Side-chain replacements in a minibinder against a DUF6957 family protein

A phenylalanine on a β-strand marked the binding site of the target, a DUF6957 family protein from Pseudomonadaceae. Around it lay other nonpolar side chains, several acidic residues and a helix. All structures and binding outcomes described here were predicted by computation, and none came from an assay.

Target sequence: MSEDQARVIYRDSGVESMAIVRDWFVIPNDFDEWEWPPVPDYSLVKPFKLFCGEILEDRKQRDLGEVYITSYLRFFVNNNSFITANTTYLLVGEGGIVKNYNAVIEETLVDQILKFD

Starting sequence of the 67-residue binder: MSEEEKIEEIKELAENTLKIVLKYFESGVSKRVILKFALYLAKQSGLSEEEYEIFEERAKEIIEELQ

Backbone model:
């Protein structure tokens, strides 16, 4: 959605926890049985998280402009509202999807440590 | 290892990081998102503050050259 559309929804909505985010992408992220802290009920969530490259507004006054990765998805509405158990994220602009987040992590971060020079 | 060799290693890390990030994204993702994600990954890698600045500068150069 546009930033102007998001700001109208943000202003006019009664939703207690809402944020406006830009520079985002969806992370397909298989449930990890060994994830800490454990997810209380996996039947209520889907195996997706959101990378928030920039937080423009946040009713809970979190660190604006910081990079943030959400908890697991509950509902993805109209491809422009990413809803977790905690927060509704209004998605500004064109986002994306990373095809395999774990592969990115493994190829970029672990290789340097494991090379033992 | 000389300071110049360390700088070149960090620049190569930035180049390789961006190649990997671009490999796993669908087309049409903005340059800003790609850069922000590469910088996030660099923060996870244990670079010193000075090494991170070298990485960031190189990553921005590469992003500006993308079509």
């Amino acid at each position: 959605m546009s930033e102007d559309q998001a700001r109208v929804i943000y202003r006019d909505s009664g939703v207690e926890s809402m944020a406006i985010v830009r520079d985002w992408f969806v992370i397909p992220n298989d449930f990890d049985e060994w994830e800490w802290p454990p997810v209380p009920d996996y039947s209520l969530v889907k195996p997706f998280k959101l990378f928030c490259g920039e937080i423009l507004e946040d009713r809970k006054q979190r660190d604006l402009g910081e990079v943030y990765i959400t908890s697991y998805l509950r509902f993805f509405v109209n491809n422009n509202s990413f809803i977790t158990a905690n927060t509704t994220y209004l998605l500004v602009g064109e986002g994306g999807i990373v095809k395999n987040y774990n592969a990115v992590i493994e190829e970029t971060l672990v290789d340097q440590i494991l090379k033992f020079d | 290892m000389s300071e110049e060799e360390k700088i070149e290693e960090i620049k190569e890390l930035a180049e390789n990081t961006l190649k990997i990030v671009l490999k796993y994204f669908e087309s049409g993702v903005s340059k800003r998102v790609i850069l922000k994600f590469a910088l996030y990954l660099a923060k996870q890698s244990g670079l010193s503050e000075e090494e991170y600045e070298i990485f960031e500068e190189r990553a921005k150069e590469i992003i500006e050259e993308l079509q």

The binder engaged the site through two helices and their connecting loop. Each trial was compared with the parent sequence, meaning the best design up to that point.

In the first trial, predicted binding after L18V was stronger. Neither leucine nor valine at this first-helix position made steady contact with the target, so the contacts offered no explanation. Val18 was carried forward.

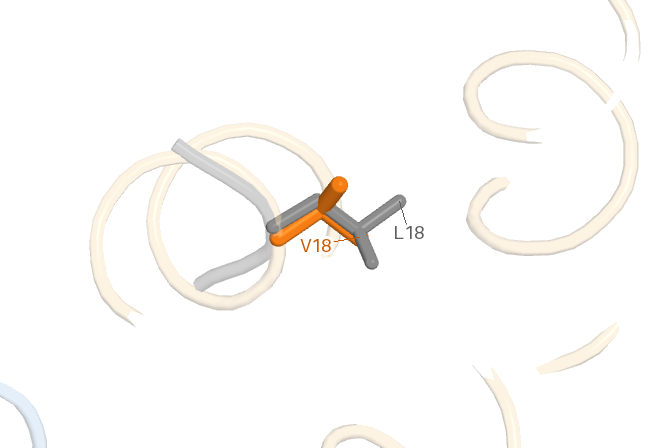
L18V, with no target residue near enough to draw; close-ups show the old side chain in gray, the new in orange and target residues in blue. These views use one predicted model apiece and draw its polar contacts as dashes; the discussion ignores those that don't recur across predictions.

S45E greatly weakened predicted binding. Ser45, in the binder's second helix, had rested against target Gln112, whereas the variant could not be placed with confidence. A long, charged side chain probably fitted poorly there, and serine was retained.

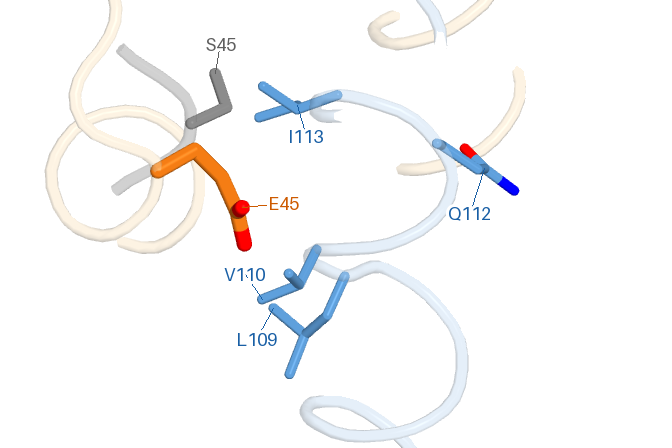
S45E beside target Leu109, Val110, Gln112 and Ile113.

The I20V variant was predicted to bind about as strongly as the parent sequence. Valine preserved the first helix's packing against target Val104, Glu107 and Thr108, although binder Glu12 lost its salt bridge to target Lys115. The extra carbon of isoleucine seemed dispensable, but Ile20 stayed.

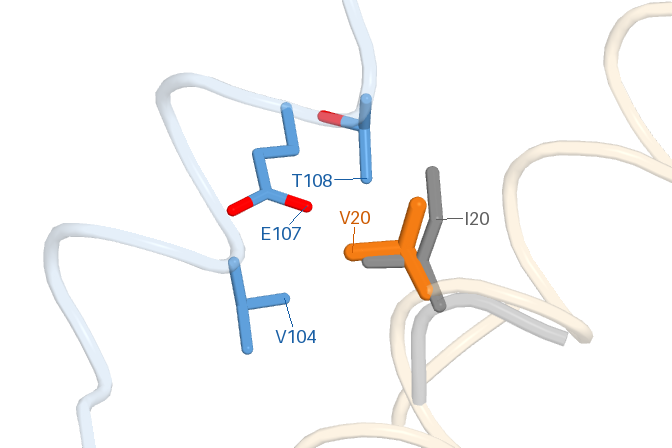
I20V beside target Val104, Glu107 and Thr108.

Modelled binding after L13M and F37I together was far weaker, with no reliable arrangement of the complex. Binder Leu13 had touched target Gln112 and Phe116, while binder Phe37 had lain among target Phe25, Phe51, Tyr101 and Val104. Isoleucine may have filled that aromatic pocket poorly, but the replacements were not separated. Both were discarded.

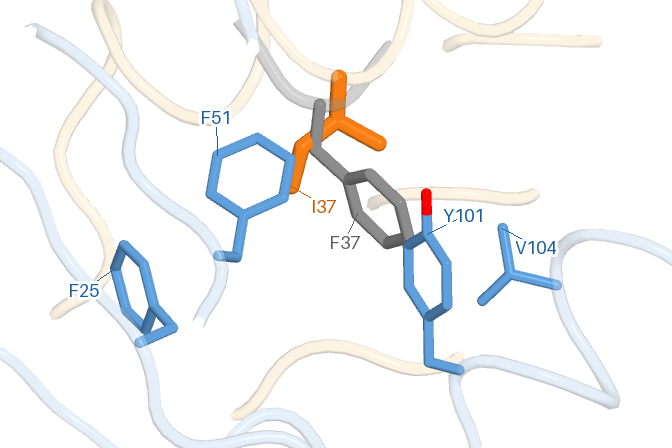
F37I among target Phe25, Phe51, Tyr101 and Val104.

K36I with L41F sharply weakened predicted binding and left the binder's placement uncertain. In the second helix, Lys36 had formed salt bridges with target Asp23 and Glu54, and Leu41 had packed against target Val104. Lost charge pairing, crowding by the new ring, or both could have been responsible, and neither replacement was kept.

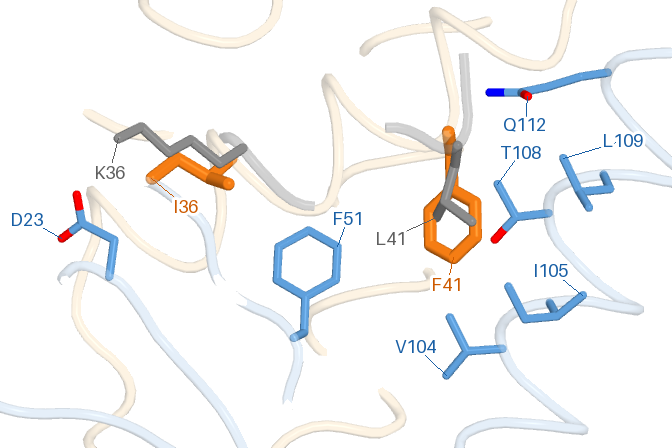
K36I and L41F with target Asp23, Phe51, Val104, Ile105, Thr108, Leu109 and Gln112.

The variant carrying F25L and Y40F was predicted to bind less strongly than the parent sequence and was set aside. In the binder's loop, Leu25 still met target Phe25 and Val98 but no longer reached Ile97. Binder Phe40 kept the tyrosine's contacts with target Phe51, Val67 and Ile69. The contacts did not settle which replacement mattered.

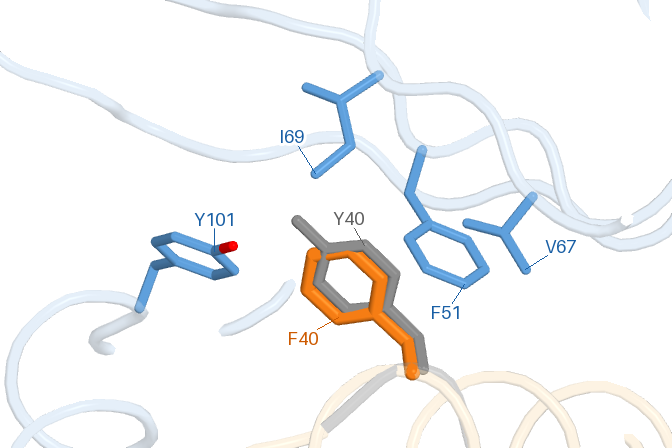
Y40F beside target Phe51, Val67, Ile69 and Tyr101.

Computed binding after I20M was much weaker, and no confident complex emerged. Since isoleucine and valine had both fitted against target Val104, Glu107 and Thr108, this position appeared to suit a compact, β-branched side chain better than a long, flexible one. Ile20 remained.

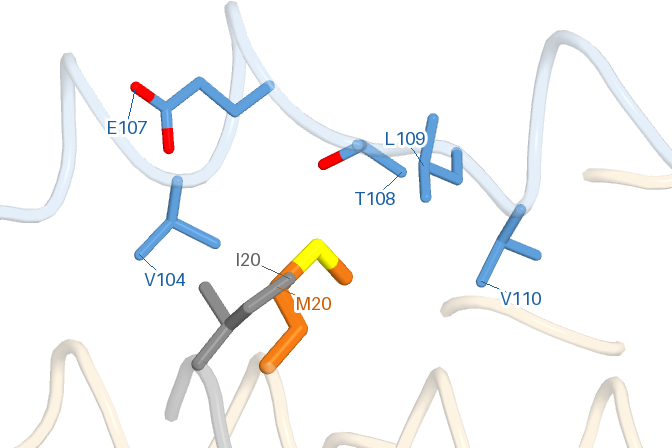
I20M beside target Val104, Glu107, Thr108, Leu109 and Val110.

E26D with Y40I greatly weakened predicted binding and was rejected. Binder Asp26 kept contact with target Lys99 but lost Ile97, and binder Ile40 reached only Phe51, giving up Val67 and Ile69. The binder shifted, gaining contacts with target Glu94 and Val98 while losing those with Asp111 and Lys115. The shorter side chains may have been unable to hold the original arrangement.

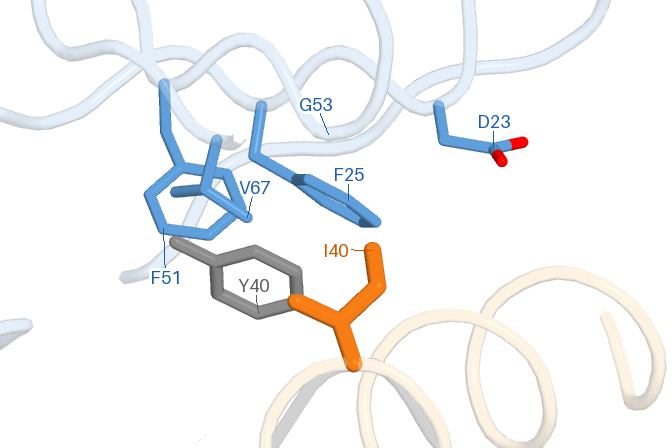
Y40I, with the old binder laid onto the new pose, beside target Asp23, Phe25, Phe51, Gly53 and Val67.

The variant combining N16H and F25L was predicted to bind more strongly than the parent sequence. Binder Asn16 had hydrogen-bonded to target Asp111, whereas His16 bonded to the backbone of target Glu107. Binder Leu25 again lost target Ile97, and the Glu12 salt bridge and the Ser45 contact with target Gln112 also disappeared. The new backbone bond may have helped, although histidine was not tested alone. Both replacements were carried forward.

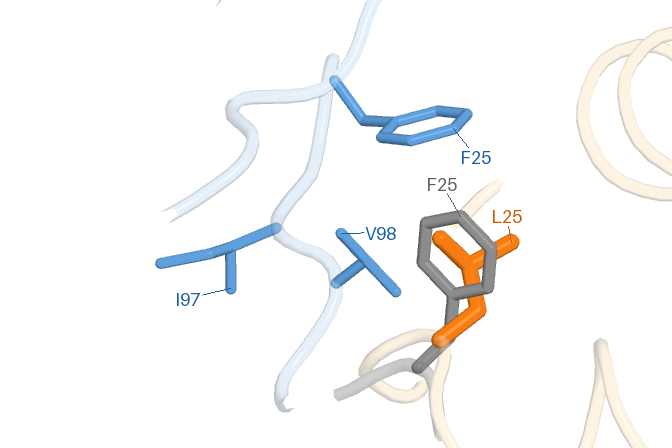
F25L beside target Phe25, Ile97 and Val98.

Predicted binding after H16N and Y24R was far weaker, and the binder found no dependable position. Binder Tyr24 had packed against target Asn100, Ala103, Val104 and Glu107, hydrogen-bonded to Glu107, and paired its backbone with that of Lys99. Because Asn16 had allowed a defined complex earlier, loss of the ring was the likelier cause, though unproven. Neither replacement was kept.

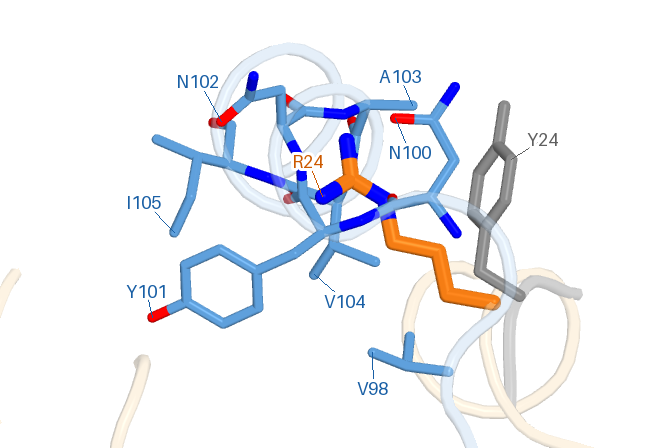
Y24R, with the variant laid onto the earlier design's pose, beside target Val98, Asn100, Tyr101, Asn102, Ala103, Val104 and Ile105.

S45G left predicted binding essentially unchanged. Binder Ser45 now lay against target Val110, while glycine only grazed Leu109 and Gln112. Taken with the glutamate result, this suggested that smallness mattered more here than the hydroxyl. Serine stayed.

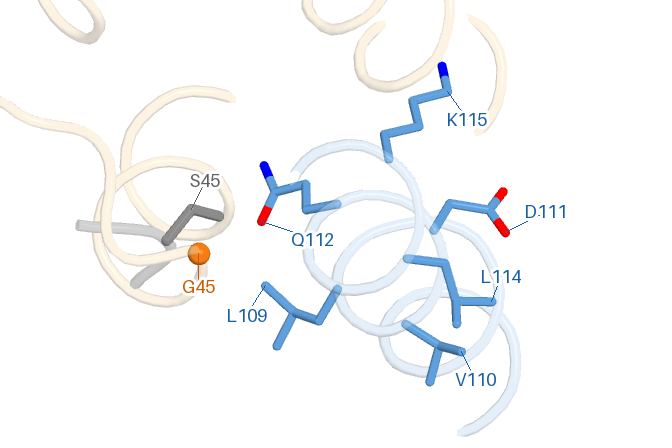
S45G beside target Leu109, Val110, Asp111, Gln112, Leu114 and Lys115.

With V33T and Y40F, the binder was expected to bind more strongly than the parent sequence. Its Thr33 packed on target Asp23 and Phe25 as valine had, and its Phe40 still met Phe51, Val67 and Ile69. A hydroxyl may have been better suited near the aspartate than beside the nonpolar patch, but the unchanged contacts could not confirm this or divide the credit. Both replacements were adopted.

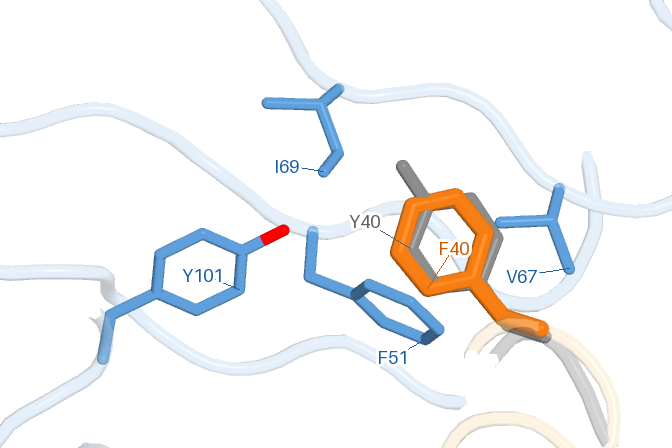
Y40F with target Phe51, Val67, Ile69 and Tyr101.

Modelled binding after E26V was weaker. Valine preserved the loop's backbone pairing and packing with target Ile97 and also touched Lys99, but it lost the glutamate's further hydrogen bond to the Ile97 backbone. That polar contact was apparently worth more than the added packing, and Glu26 was retained.

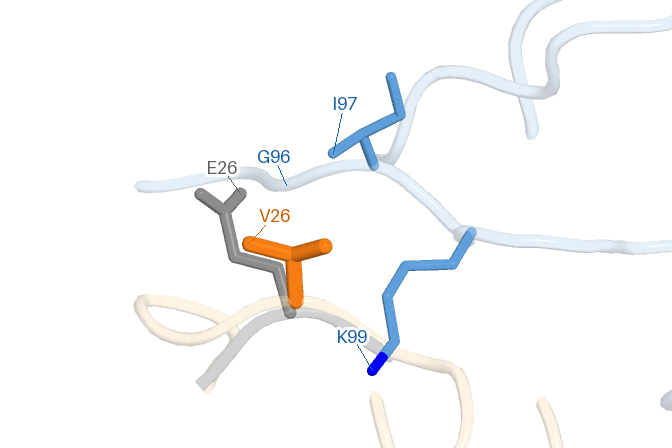
E26V beside target Gly96, Ile97 and Lys99.

E26I with F37I greatly weakened predicted binding, yielding no trustworthy complex, and was discarded. The pair removed both the glutamate that had bonded to target Ile97 and the ring from the aromatic pocket. Both variants containing Ile37 had thus fared badly, though each carried another replacement.

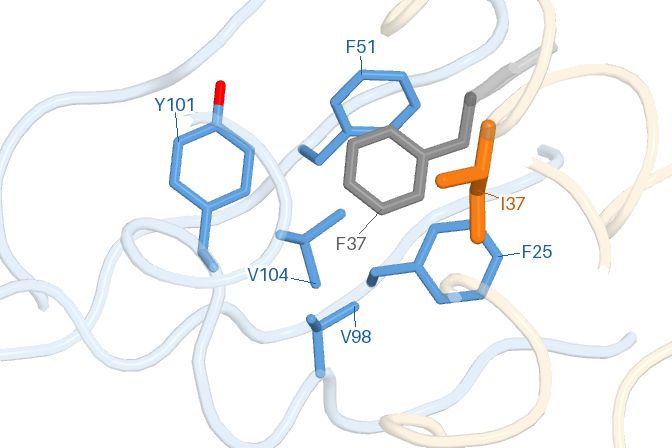
F37I with target Phe25, Phe51, Val98, Tyr101 and Val104.

The variant with L25F and F40Y was predicted to bind less strongly than the parent sequence and was not kept. Binder Phe25 regained target Ile97 and Tyr40 kept the same partners, but binder Glu26 traded packing on Ile97 for Lys99, and Leu41 left target Val104. Leu25 with Phe40 had been unfavorable earlier, so the pair's value seemed to depend on the accompanying His16, Thr33 or both.

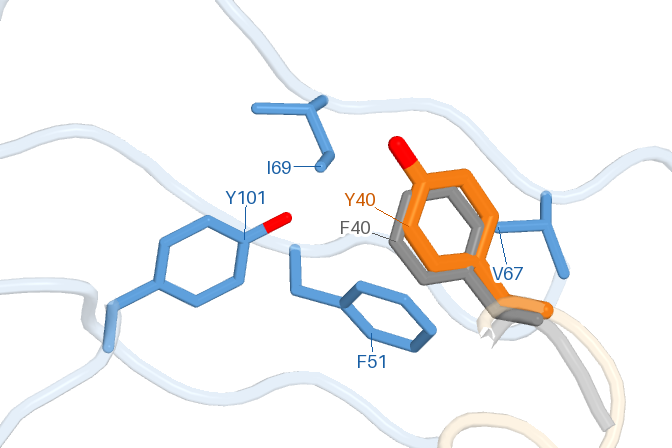
F40Y beside target Phe51, Val67, Ile69 and Tyr101.

Predicted binding after E9L was about the same. Binder Glu9 had only brushed target Lys115, and leucine made no lasting contact, consistent with a position at the margin of the interface. Glu9 stayed.

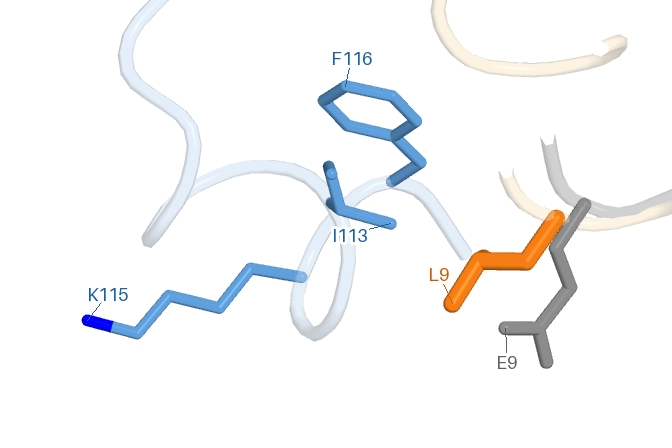
E9L near target Ile113, Lys115 and Phe116.

L13F strengthened predicted binding and was kept. Like leucine, binder Phe13 packed against target Gln112, while new contacts appeared between binder Thr17 and target Thr108, binder Arg32 and target Arg22, and binder Gln44 and target Leu109. The larger ring may have adjusted how both helices sat on the target.

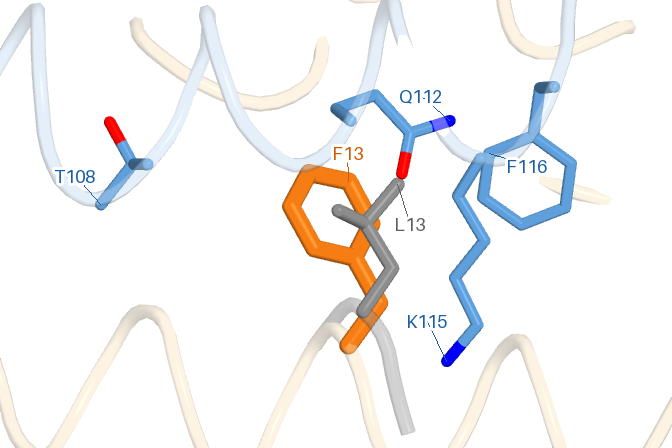
L13F beside target Thr108, Gln112, Lys115 and Phe116.

The best design therefore carried L13F, N16H, L18V, F25L, V33T and Y40F. It had a confidently modelled interface and was predicted to bind far more strongly than the starting design.

Final sequence: MSEEEKIEEIKEFAEHTVKIVLKYLESGVSKRTILKFALFLAKQSGLSEEEYEIFEERAKEIIEELQ

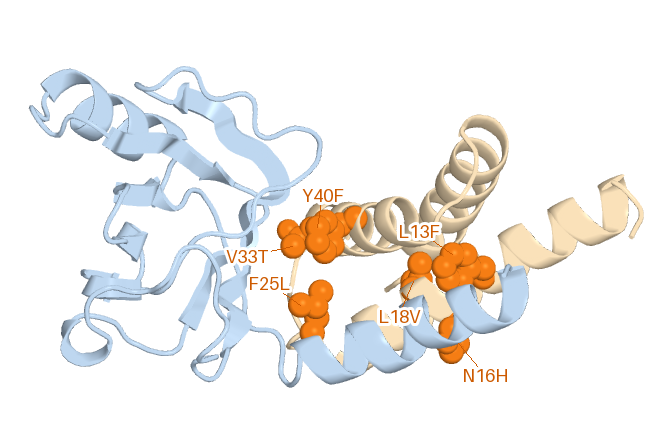
The final complex, with the target in pale blue, the binder in pale orange and side chains that differ from the start as orange spheres.

Overall, the predictions favored aromatic rings at binder positions 24, 37 and 40: against the target helix at Ala103 and Val104, in the pocket of target Phe25, Phe51 and Tyr101, and over target Val67 and Ile69, respectively. That evidence came from paired replacements, as did the support for His16, Leu25, Thr33 and Lys36 facing target Asp23 and Glu54. Single replacements favored phenylalanine at binder position 13, a compact branched residue at 20, a glutamate able to bond to the target backbone at 26, a small residue at 45 and, for unexplained reasons, valine at 18. The predictions argued against methionine at 20, valine at 26 and glutamate at 45 and, less directly, against giving up the rings or the charge of Lys36.